Interviewer: The target is glutathione synthetase from Enterobacterales, possibly a single domain of it, and the binder is an antibody Fv.

Target sequence: MIKLGIVMDPIATINIKKDTSFAMLLEAQRRGYELHYMEMNDLYLINGEARARTRTLSVEQNYDKWYDFTGEQDLPLADLDVILMRKDPPFDTEFIYATYILERAGRERHAYRQQAAESARL

Starting design: VH: QVQLVESGPEMRKPGESLKISCKTSGYSSTFNYVAWVRQLPGKGLQWMGIINPYDSYTRYHPSVQGHVTMSTDSSLTTAYLQWSSLKASDTGIYYCARPDSDYPLDGAFDSWGQGTLVTVSS VL: DIQLTQSPDSLAVSLGERATINCKSSQSLYDIILDKNLLAWYQHKSGQPPKLLFFWASKRASGVSDRFSGSGSGTDFTLTIDNLQAEDVALYYCQHSPILSSNFGQGTKLEIK

The predicted pose of the binder on its target:
């Protein structure tokens, strides 16, 4: 099972007609990936290990109810095969700390790379 | 630096079983996908499938589904390709290959084993 | 599913000249999650494993000469070899490269004229 993490603004607040992150989630789900939803404050370091509280997520193209949380876990970020960083600006201190945590996960397992800067621009 | 070392050449008769191996070494990370790619006589490269040693998740090309089995050892350093009943048409060179973990979800192979020649004839 | 057709099947090019190999896919290779075209190129010399030349259509793999270039998007892709050298004699393959499913083109044989 491919496990795809996403760090994003609250999914309850997005406009699914315009949101490219939502399009990515729909496609990842269609591929059979396990979706792990995170917000910025779900990321942390403990004893040098990058971890997150994740919620497993299902999505659908339904303007009244486009998401549902199907589980909740605390795991090492290295358990995720890929993590998408889709947080919108501003790039405050919390954002910098989150990017540090994500880069540490990539060094530990090489299972994560932040998508190219281009994905952060959309 | 990842190195992939495959088991030596094999000769078999149709109907016999065979298990060939691909050992990874020289790299500190243990959690990487391993793919199998073959070249049959007079043919080009054919992707056969991929396995994630971490969770044993596998995908097979439809043309080999049910004919071969991919597996890993408990130490997660060796991948196997196995036939329960070989056919003469299985004669060819079998490569193991590994995607670059720096580029998750992309299956381009930056590391290859040296190839295992499998000859199946009466 | 997605098929890759390379052209030509074989070509002969004089030393120092340019070789051009095309790969055409039956569907777009653009991946919205990665924001990339998932098309790779390989060189396969007899007696050796394949060598990755490019991925994401145009991103050069480590250790690949700047005489090689990859280009294209969507359904049409090109591998170009400038200033052809004798060591470039090989089979060349394109690959549609999503992680859980992959196909190779049929290959193109490059020879010295």
């Amino acid at each position: 099972m491919i496990k795809l993490g996403i760090v994003m603004d609250p999914i309850a607040t997005i406009n699914i007609k315009k949101d490219t992150s939502f399009a990515m989630l729909l496609e990842a789900q269609r591929r059979g990936y396990e979706l792990h939803y995170m917000e910025m404050n779900d990321l942390y370091l403990i004893n040098g290990e990058a971890r997150a509280r994740t919620r497993t997520l299902s999505v659908e193209q339904n303007y009244d109810k486009w998401y549902d949380f199907t589980g909740e876990q605390d795991l090492p970020l290295a358990d995720l095969d890929v993590i998408l960083m889709r947080k919108d600006p501003p790039f405050d201190t919390e954002f910098i700390y989150a990017t540090y945590i994500l880069e540490r996960a990539g060094r530990e397992r090489h299972a994560y790379r932040q998508q190219a800067a281009e994905s952060a621009r959309l | 630096q990842v190195q992939l070392v495959e088991s030596g050449p094999e000769m078999r008769k149709p109907g016999e079983s065979l298990k060939i191996s691909c050992k990874t070494s020289g790299y500190s990370s243990t959690f990487n996908y391993v793919a199998w790619v073959r070249q049959l006589p007079g043919k080009g490269l054919q992707w056969m499938g991929i396995i994630n040693p971490y969770d044993s998740y596998t995908r097979y090309h439809p043309s080999v589904q049910g004919h071969v089995t991919m597996s890993t050892d408990s130490s997660l350093t060796t991948a196997y390709l196995q036939w329960s009943s070989l056919k003469a048409s299985d004669t060819g060179i079998y490569y193991c290959a590994r995607p670059d973990s720096d580029y998750p979800l992309d299956g381009a192979f930056d590391s290859w084993g040296q190839g295992t020649l499998v000859t199946v004839s009466s | 599913d997605i098929q890759l057709t390379q052209s030509p099947d074989s070509l002969a090019v004089s030393l120092g000249e340019r070789a051009t190999i095309n790969c055409k896919s039956s569907q777009s290779l653009y991946d919205i999650i990665l924001d990339k075209n998932l098309l790779a190129w390989y060189q396969h010399k007899s007696g050796q494993p394949p060598k990755l030349l490019f991925f994401w259509a145009s991103k050069r793999a480590s250790g690949v000469s700047d005489r090689f270039s990859g280009s294209g998007s969507g359904t049409d892709f090109t591998l170009t070899i400038d200033n052809l050298q004798a060591e470039d004699v090989a089979l060349y393959y394109c690959q549609h490269s999503p992680i859980l499913s992959s196909n190779f083109g049929q290959g193109t044989k490059l020879e010295i004229k």

How does this antibody sit?

Designer: Every structure and binding effect here is a computed estimate, presumably sensible but never measured. H: and L: mark the heavy and light chains, unprefixed residues are the target's, and numbering runs sequentially along each chain.

H:L105 in CDR-H3 rests against I2, Y33 and V82, with L:L100 also touching I2. In CDR-L1, L:I32 and L:I33 lie against the helix carrying E27, and L:D31 forms a salt bridge with R31. H:D55 and H:Y57 hold M1, while H:Y33 hydrogen-bonds to D81.

Interviewer: The first round combines H:D55→Y in CDR-H2 with H:Y103→F in CDR-H3. What happens?

Designer: Computed binding drops sharply, and the complex cannot be modelled reliably. H:D55 hydrogen-bonds to the M1 backbone in the baseline, whereas H:Y103 has no consistent contact. Replacing that small acceptor with a bulky ring is the likelier cause, though the substitutions are not separated.

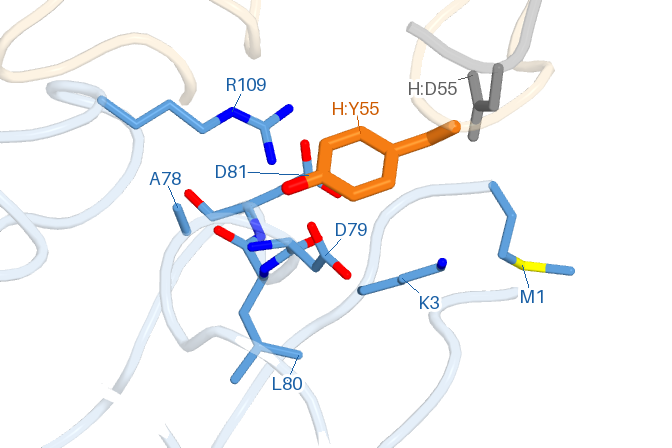
H:D55→Y is overlaid on the earlier pose near M1, K3 and D79, with the old side chain gray, the new one orange and target residues blue. These views use one predicted model apiece and draw its polar contacts as dashes; some don't hold up in repeat predictions, and the text doesn't count them.

Interviewer: What about H:T30→R in CDR-H1 with H:F109→L in CDR-H3?

Designer: The pair is predicted to strengthen binding and becomes the baseline. The threonine had no lasting contact. In a shifted pose, the arginine lies against D79, hydrogen-bonds to its backbone and forms a salt bridge with D81. A long, positive side chain plausibly suits this acidic patch, despite the like charge of R109 nearby. Neither residue at H:109 engages the target, but an indirect contribution remains possible.

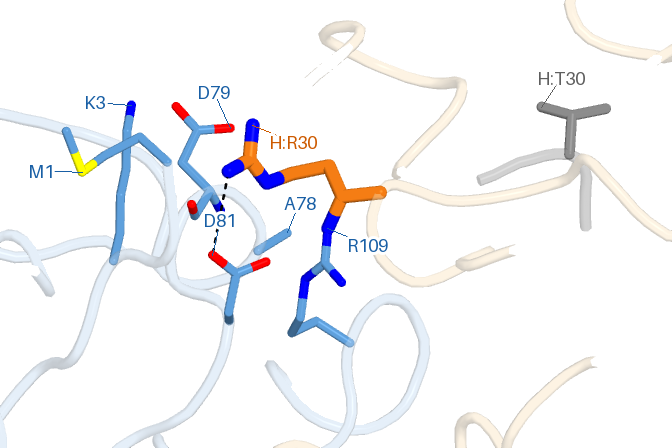
H:T30→R is shown near D79, D81 and R109, with the old binder overlaid on the new pose.

Interviewer: And H:F31→I in CDR-H1 with L:L100→F in CDR-L3?

Designer: That scores far below the baseline. H:F31 only grazes R109 beforehand, while L:L100 sits against I2. The variant has no dependable placement, so its contacts cannot say which substitution matters.

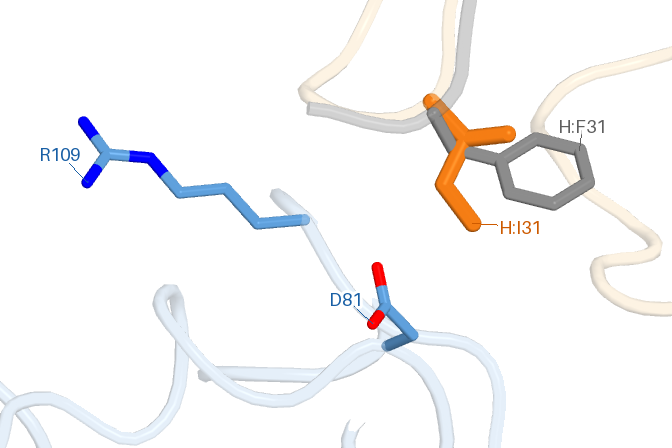
H:F31→I is shown with D81 and R109.

Interviewer: What does L:L100→F do alone?

Designer: It is expected to be a much weaker binder, again without a trustworthy pose. This substitution is enough to produce a large loss, which leaves the effect of H:F31→I unknown. Both side chains are hydrophobic, so I infer that the space beside I2 fits leucine better than a larger, rigid ring.

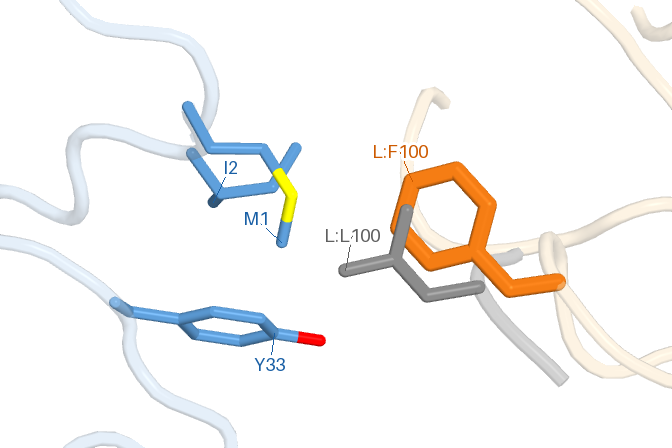
L:L100→F is shown with M1, I2 and Y33.

Interviewer: How does H:R30→Y fare alongside L:Y30→Q in CDR-L1?

Designer: Computed binding goes down. Tyrosine merely brushes D79 and D81, giving up the arginine's salt bridge and backbone hydrogen bond. L:30 has no regular contact either way. The pose moves and H:R59 gains a hydrogen bond to the R31 backbone, apparently too little compensation for the lost charge.

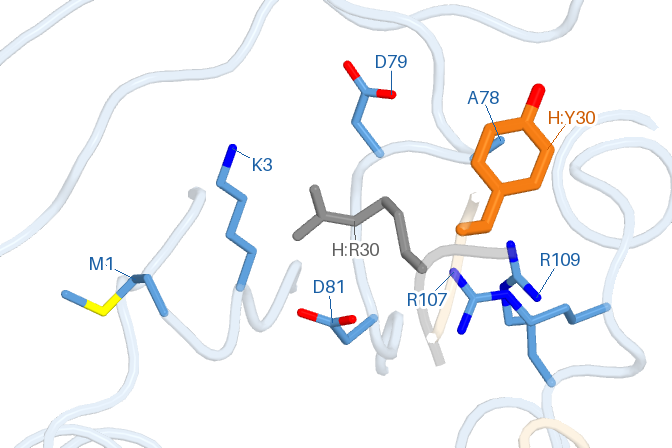
H:R30→Y is shown with D79, D81 and R109.

Interviewer: Staying in CDR-L1, what comes of L:I32→K?

Designer: It is predicted to weaken binding greatly, leaving no credible pose. The isoleucine lies against A23 and E27. Lysine might seem a natural partner for that glutamate, but the result suggests that compact, nonpolar packing on the helix matters more.

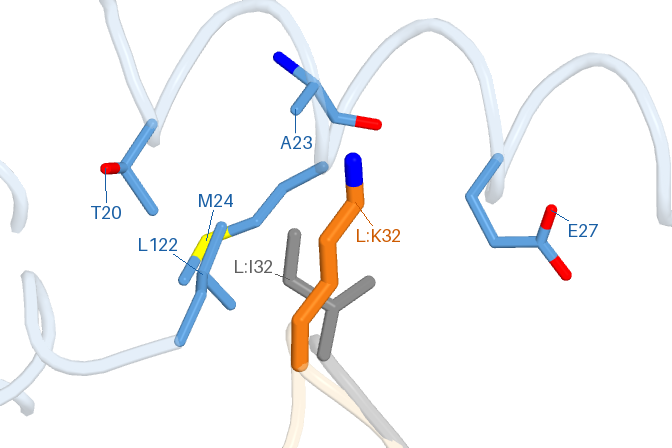
L:I32→K is overlaid on the earlier pose near A23, M24 and E27.

Interviewer: And L:S101→E in CDR-L3?

Designer: This scores above the baseline and is carried forward. Serine had no stable contact, and glutamate just reaches the target's R30. Opposite charges may help, but so light a touch hardly explains the gain. The pose also shifts: H:R30 now lies against D79, near the positive K3, without its salt bridge to D81.

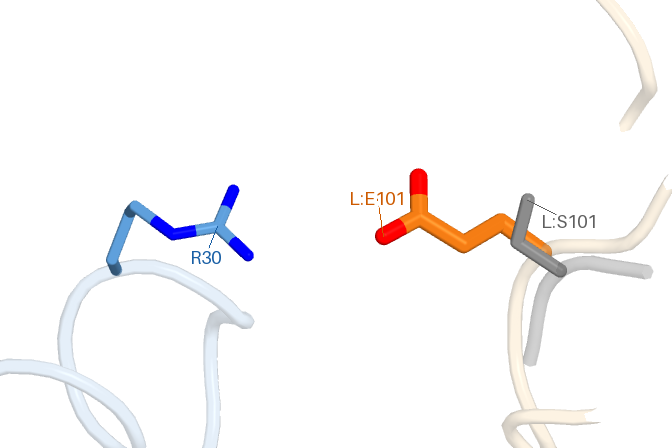
L:S101→E is shown with the target's R30.

Interviewer: What follows from L:D31→Y with L:I33→L, both in CDR-L1?

Designer: Computed binding falls steeply, and no convincing arrangement emerges. Tyrosine cannot reproduce the aspartate's salt bridge with R31. L:I33 nestles among L4, E27, A28, R31 and L84, where even leucine's different branching could spoil the fit. Either substitution, or both, could be responsible.

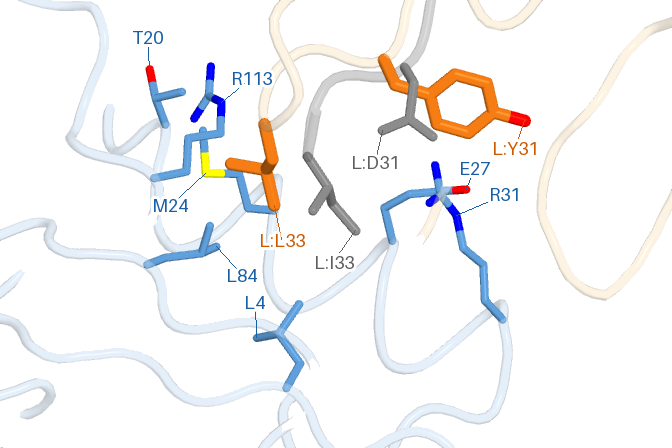
L:I33→L and L:D31→Y are overlaid on the earlier pose near L4, E27, R31 and L84.

Interviewer: What about H:S101→P in CDR-H3?

Designer: It scores about level with the baseline, which stays in place. The serine has no persistent contact at this stage. With proline, the backbone hydrogen-bonds to R109, and H:F31 also settles against that arginine. The loop seems to tolerate proline, but the added contacts bring no predicted benefit.

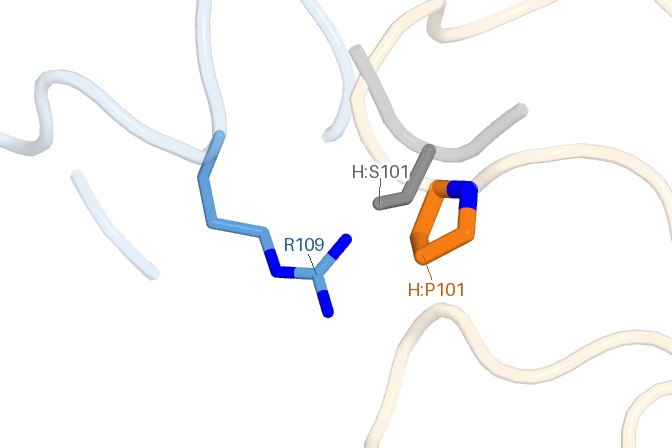
H:S101→P is shown with R109.

Interviewer: Back in CDR-H1, how do H:R30→N and H:F31→V do together?

Designer: A weaker binder is expected. Arginine rests on D79 and phenylalanine on D81, and neither shorter replacement keeps a contact. H:P104 picks up V82 as the pose adjusts, but I suspect the loop now lacks the reach to engage the acidic patch.

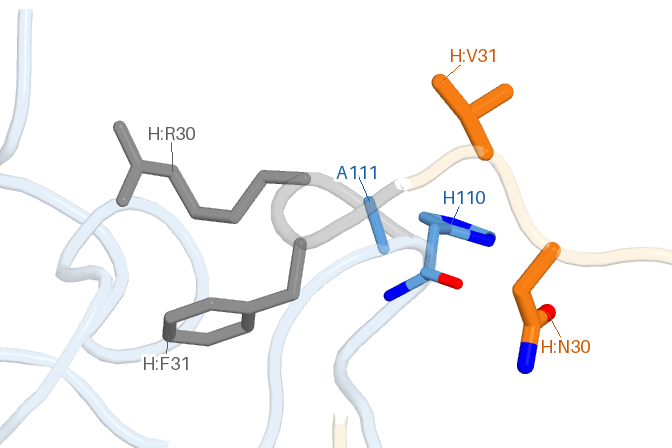
H:R30→N and H:F31→V are shown with H110 and A111, with the old binder overlaid on the new pose.

Interviewer: And L:I32→E?

Designer: The variant lands far below the baseline and cannot be placed with confidence. The isoleucine now lies on M24 and E27, and glutamate would put a negative charge beside another. Since lysine also fares badly, repulsion is probably only part of it; the shared explanation is loss of hydrophobic packing.

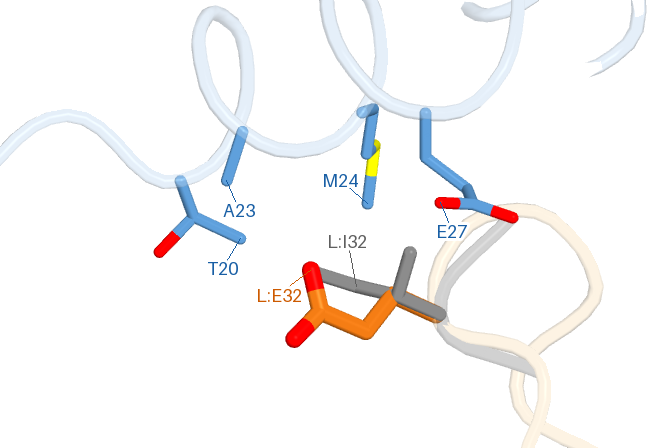
L:I32→E is overlaid on the earlier pose near M24 and E27.

Interviewer: What if H:F31→V comes with L:D35→E in CDR-L1?

Designer: Predicted binding weakens. Valine again loses the contact with D81. L:D35 forms a salt bridge with R113 in the baseline, but the longer glutamate leans on M24 instead, so keeping the charge does not guarantee keeping the partner. In the altered pose, L:I32 gains A23 and L:I33 loses L4. The cost cannot be assigned to one substitution.

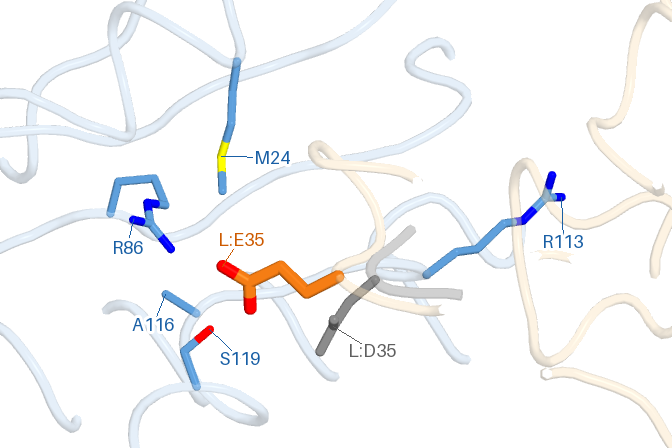
L:D35→E is shown with M24, R86 and R113.

Interviewer: How about H:R30→P with L:D35→G?

Designer: These score below the baseline. Proline gives up D79 and only skims R109, while glycine has no side chain to pair with R113. The pose changes and H:F31 comes to rest on R109. Removing two charged side chains from oppositely charged neighbours plausibly explains the decline.

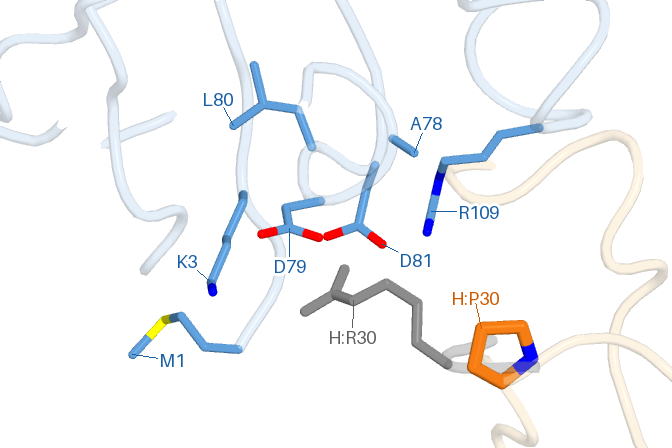
H:R30→P is shown with D79, D81 and R109.

Interviewer: And H:F31→H with H:D100→N in CDR-H3?

Designer: Computed binding goes up, making this the baseline. Phenylalanine simply lies against D81. Histidine keeps that packing, extends it to H110, and hydrogen-bonds to D81, H110 and the A78 backbone. A ring that can donate and accept hydrogen bonds seems well suited to this polar spot. H:100 shows no sustained contact before or after, although removing its charge could also contribute.

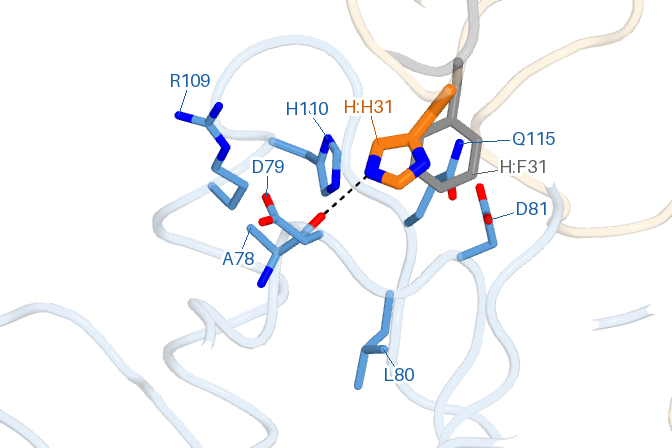
H:F31→H is shown with A78, D81 and H110.

Interviewer: Which design is best overall?

Designer: That one, carrying H:T30→R, H:F31→H, H:D100→N, H:F109→L and L:S101→E. It is predicted to bind far more strongly than the start, with moderate confidence in the modelled interface.

Final design: VH: QVQLVESGPEMRKPGESLKISCKTSGYSSRHNYVAWVRQLPGKGLQWMGIINPYDSYTRYHPSVQGHVTMSTDSSLTTAYLQWSSLKASDTGIYYCARPNSDYPLDGALDSWGQGTLVTVSS VL: DIQLTQSPDSLAVSLGERATINCKSSQSLYDIILDKNLLAWYQHKSGQPPKLLFFWASKRASGVSDRFSGSGSGTDFTLTIDNLQAEDVALYYCQHSPILESNFGQGTKLEIK

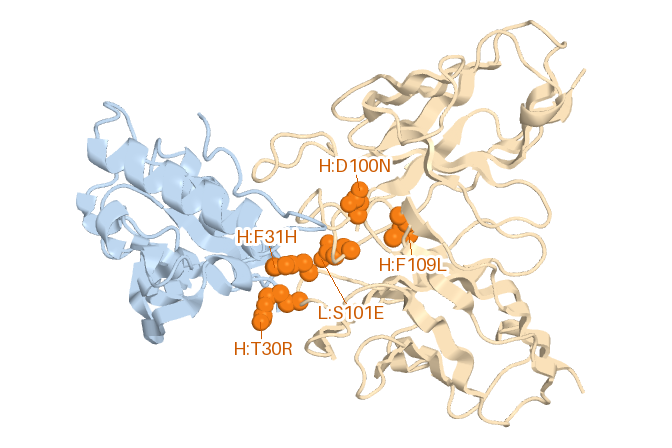
The whole final complex shows the target in pale blue, the binder in pale orange and the side chains that differ from the start as orange spheres.

Interviewer: So what does this target want from a binder?

Designer: The predictions favor a snug aliphatic core: L:I32 on M24 and E27, L:I33 against L4, A28 and L84, and L:L100 with H:L105 on I2 and Y33, though H:L105 is never varied.

Around it, they favor matched polar partners. H:R30 ends up in a salt bridge with D79, H:H31 bonds to D81 and H110, L:D31 pairs with R31, and H:D55 holds the M1 backbone. Glutamate is preferred to serine at L:101, for uncertain reasons.

The clearest things to avoid are a charge of either sign at L:32 and phenylalanine at L:100. On the weaker evidence of paired substitutions, the predictions also discourage uncharged residues at H:30, valine at H:31, and replacing H:D55, L:D31, L:I33 or L:D35.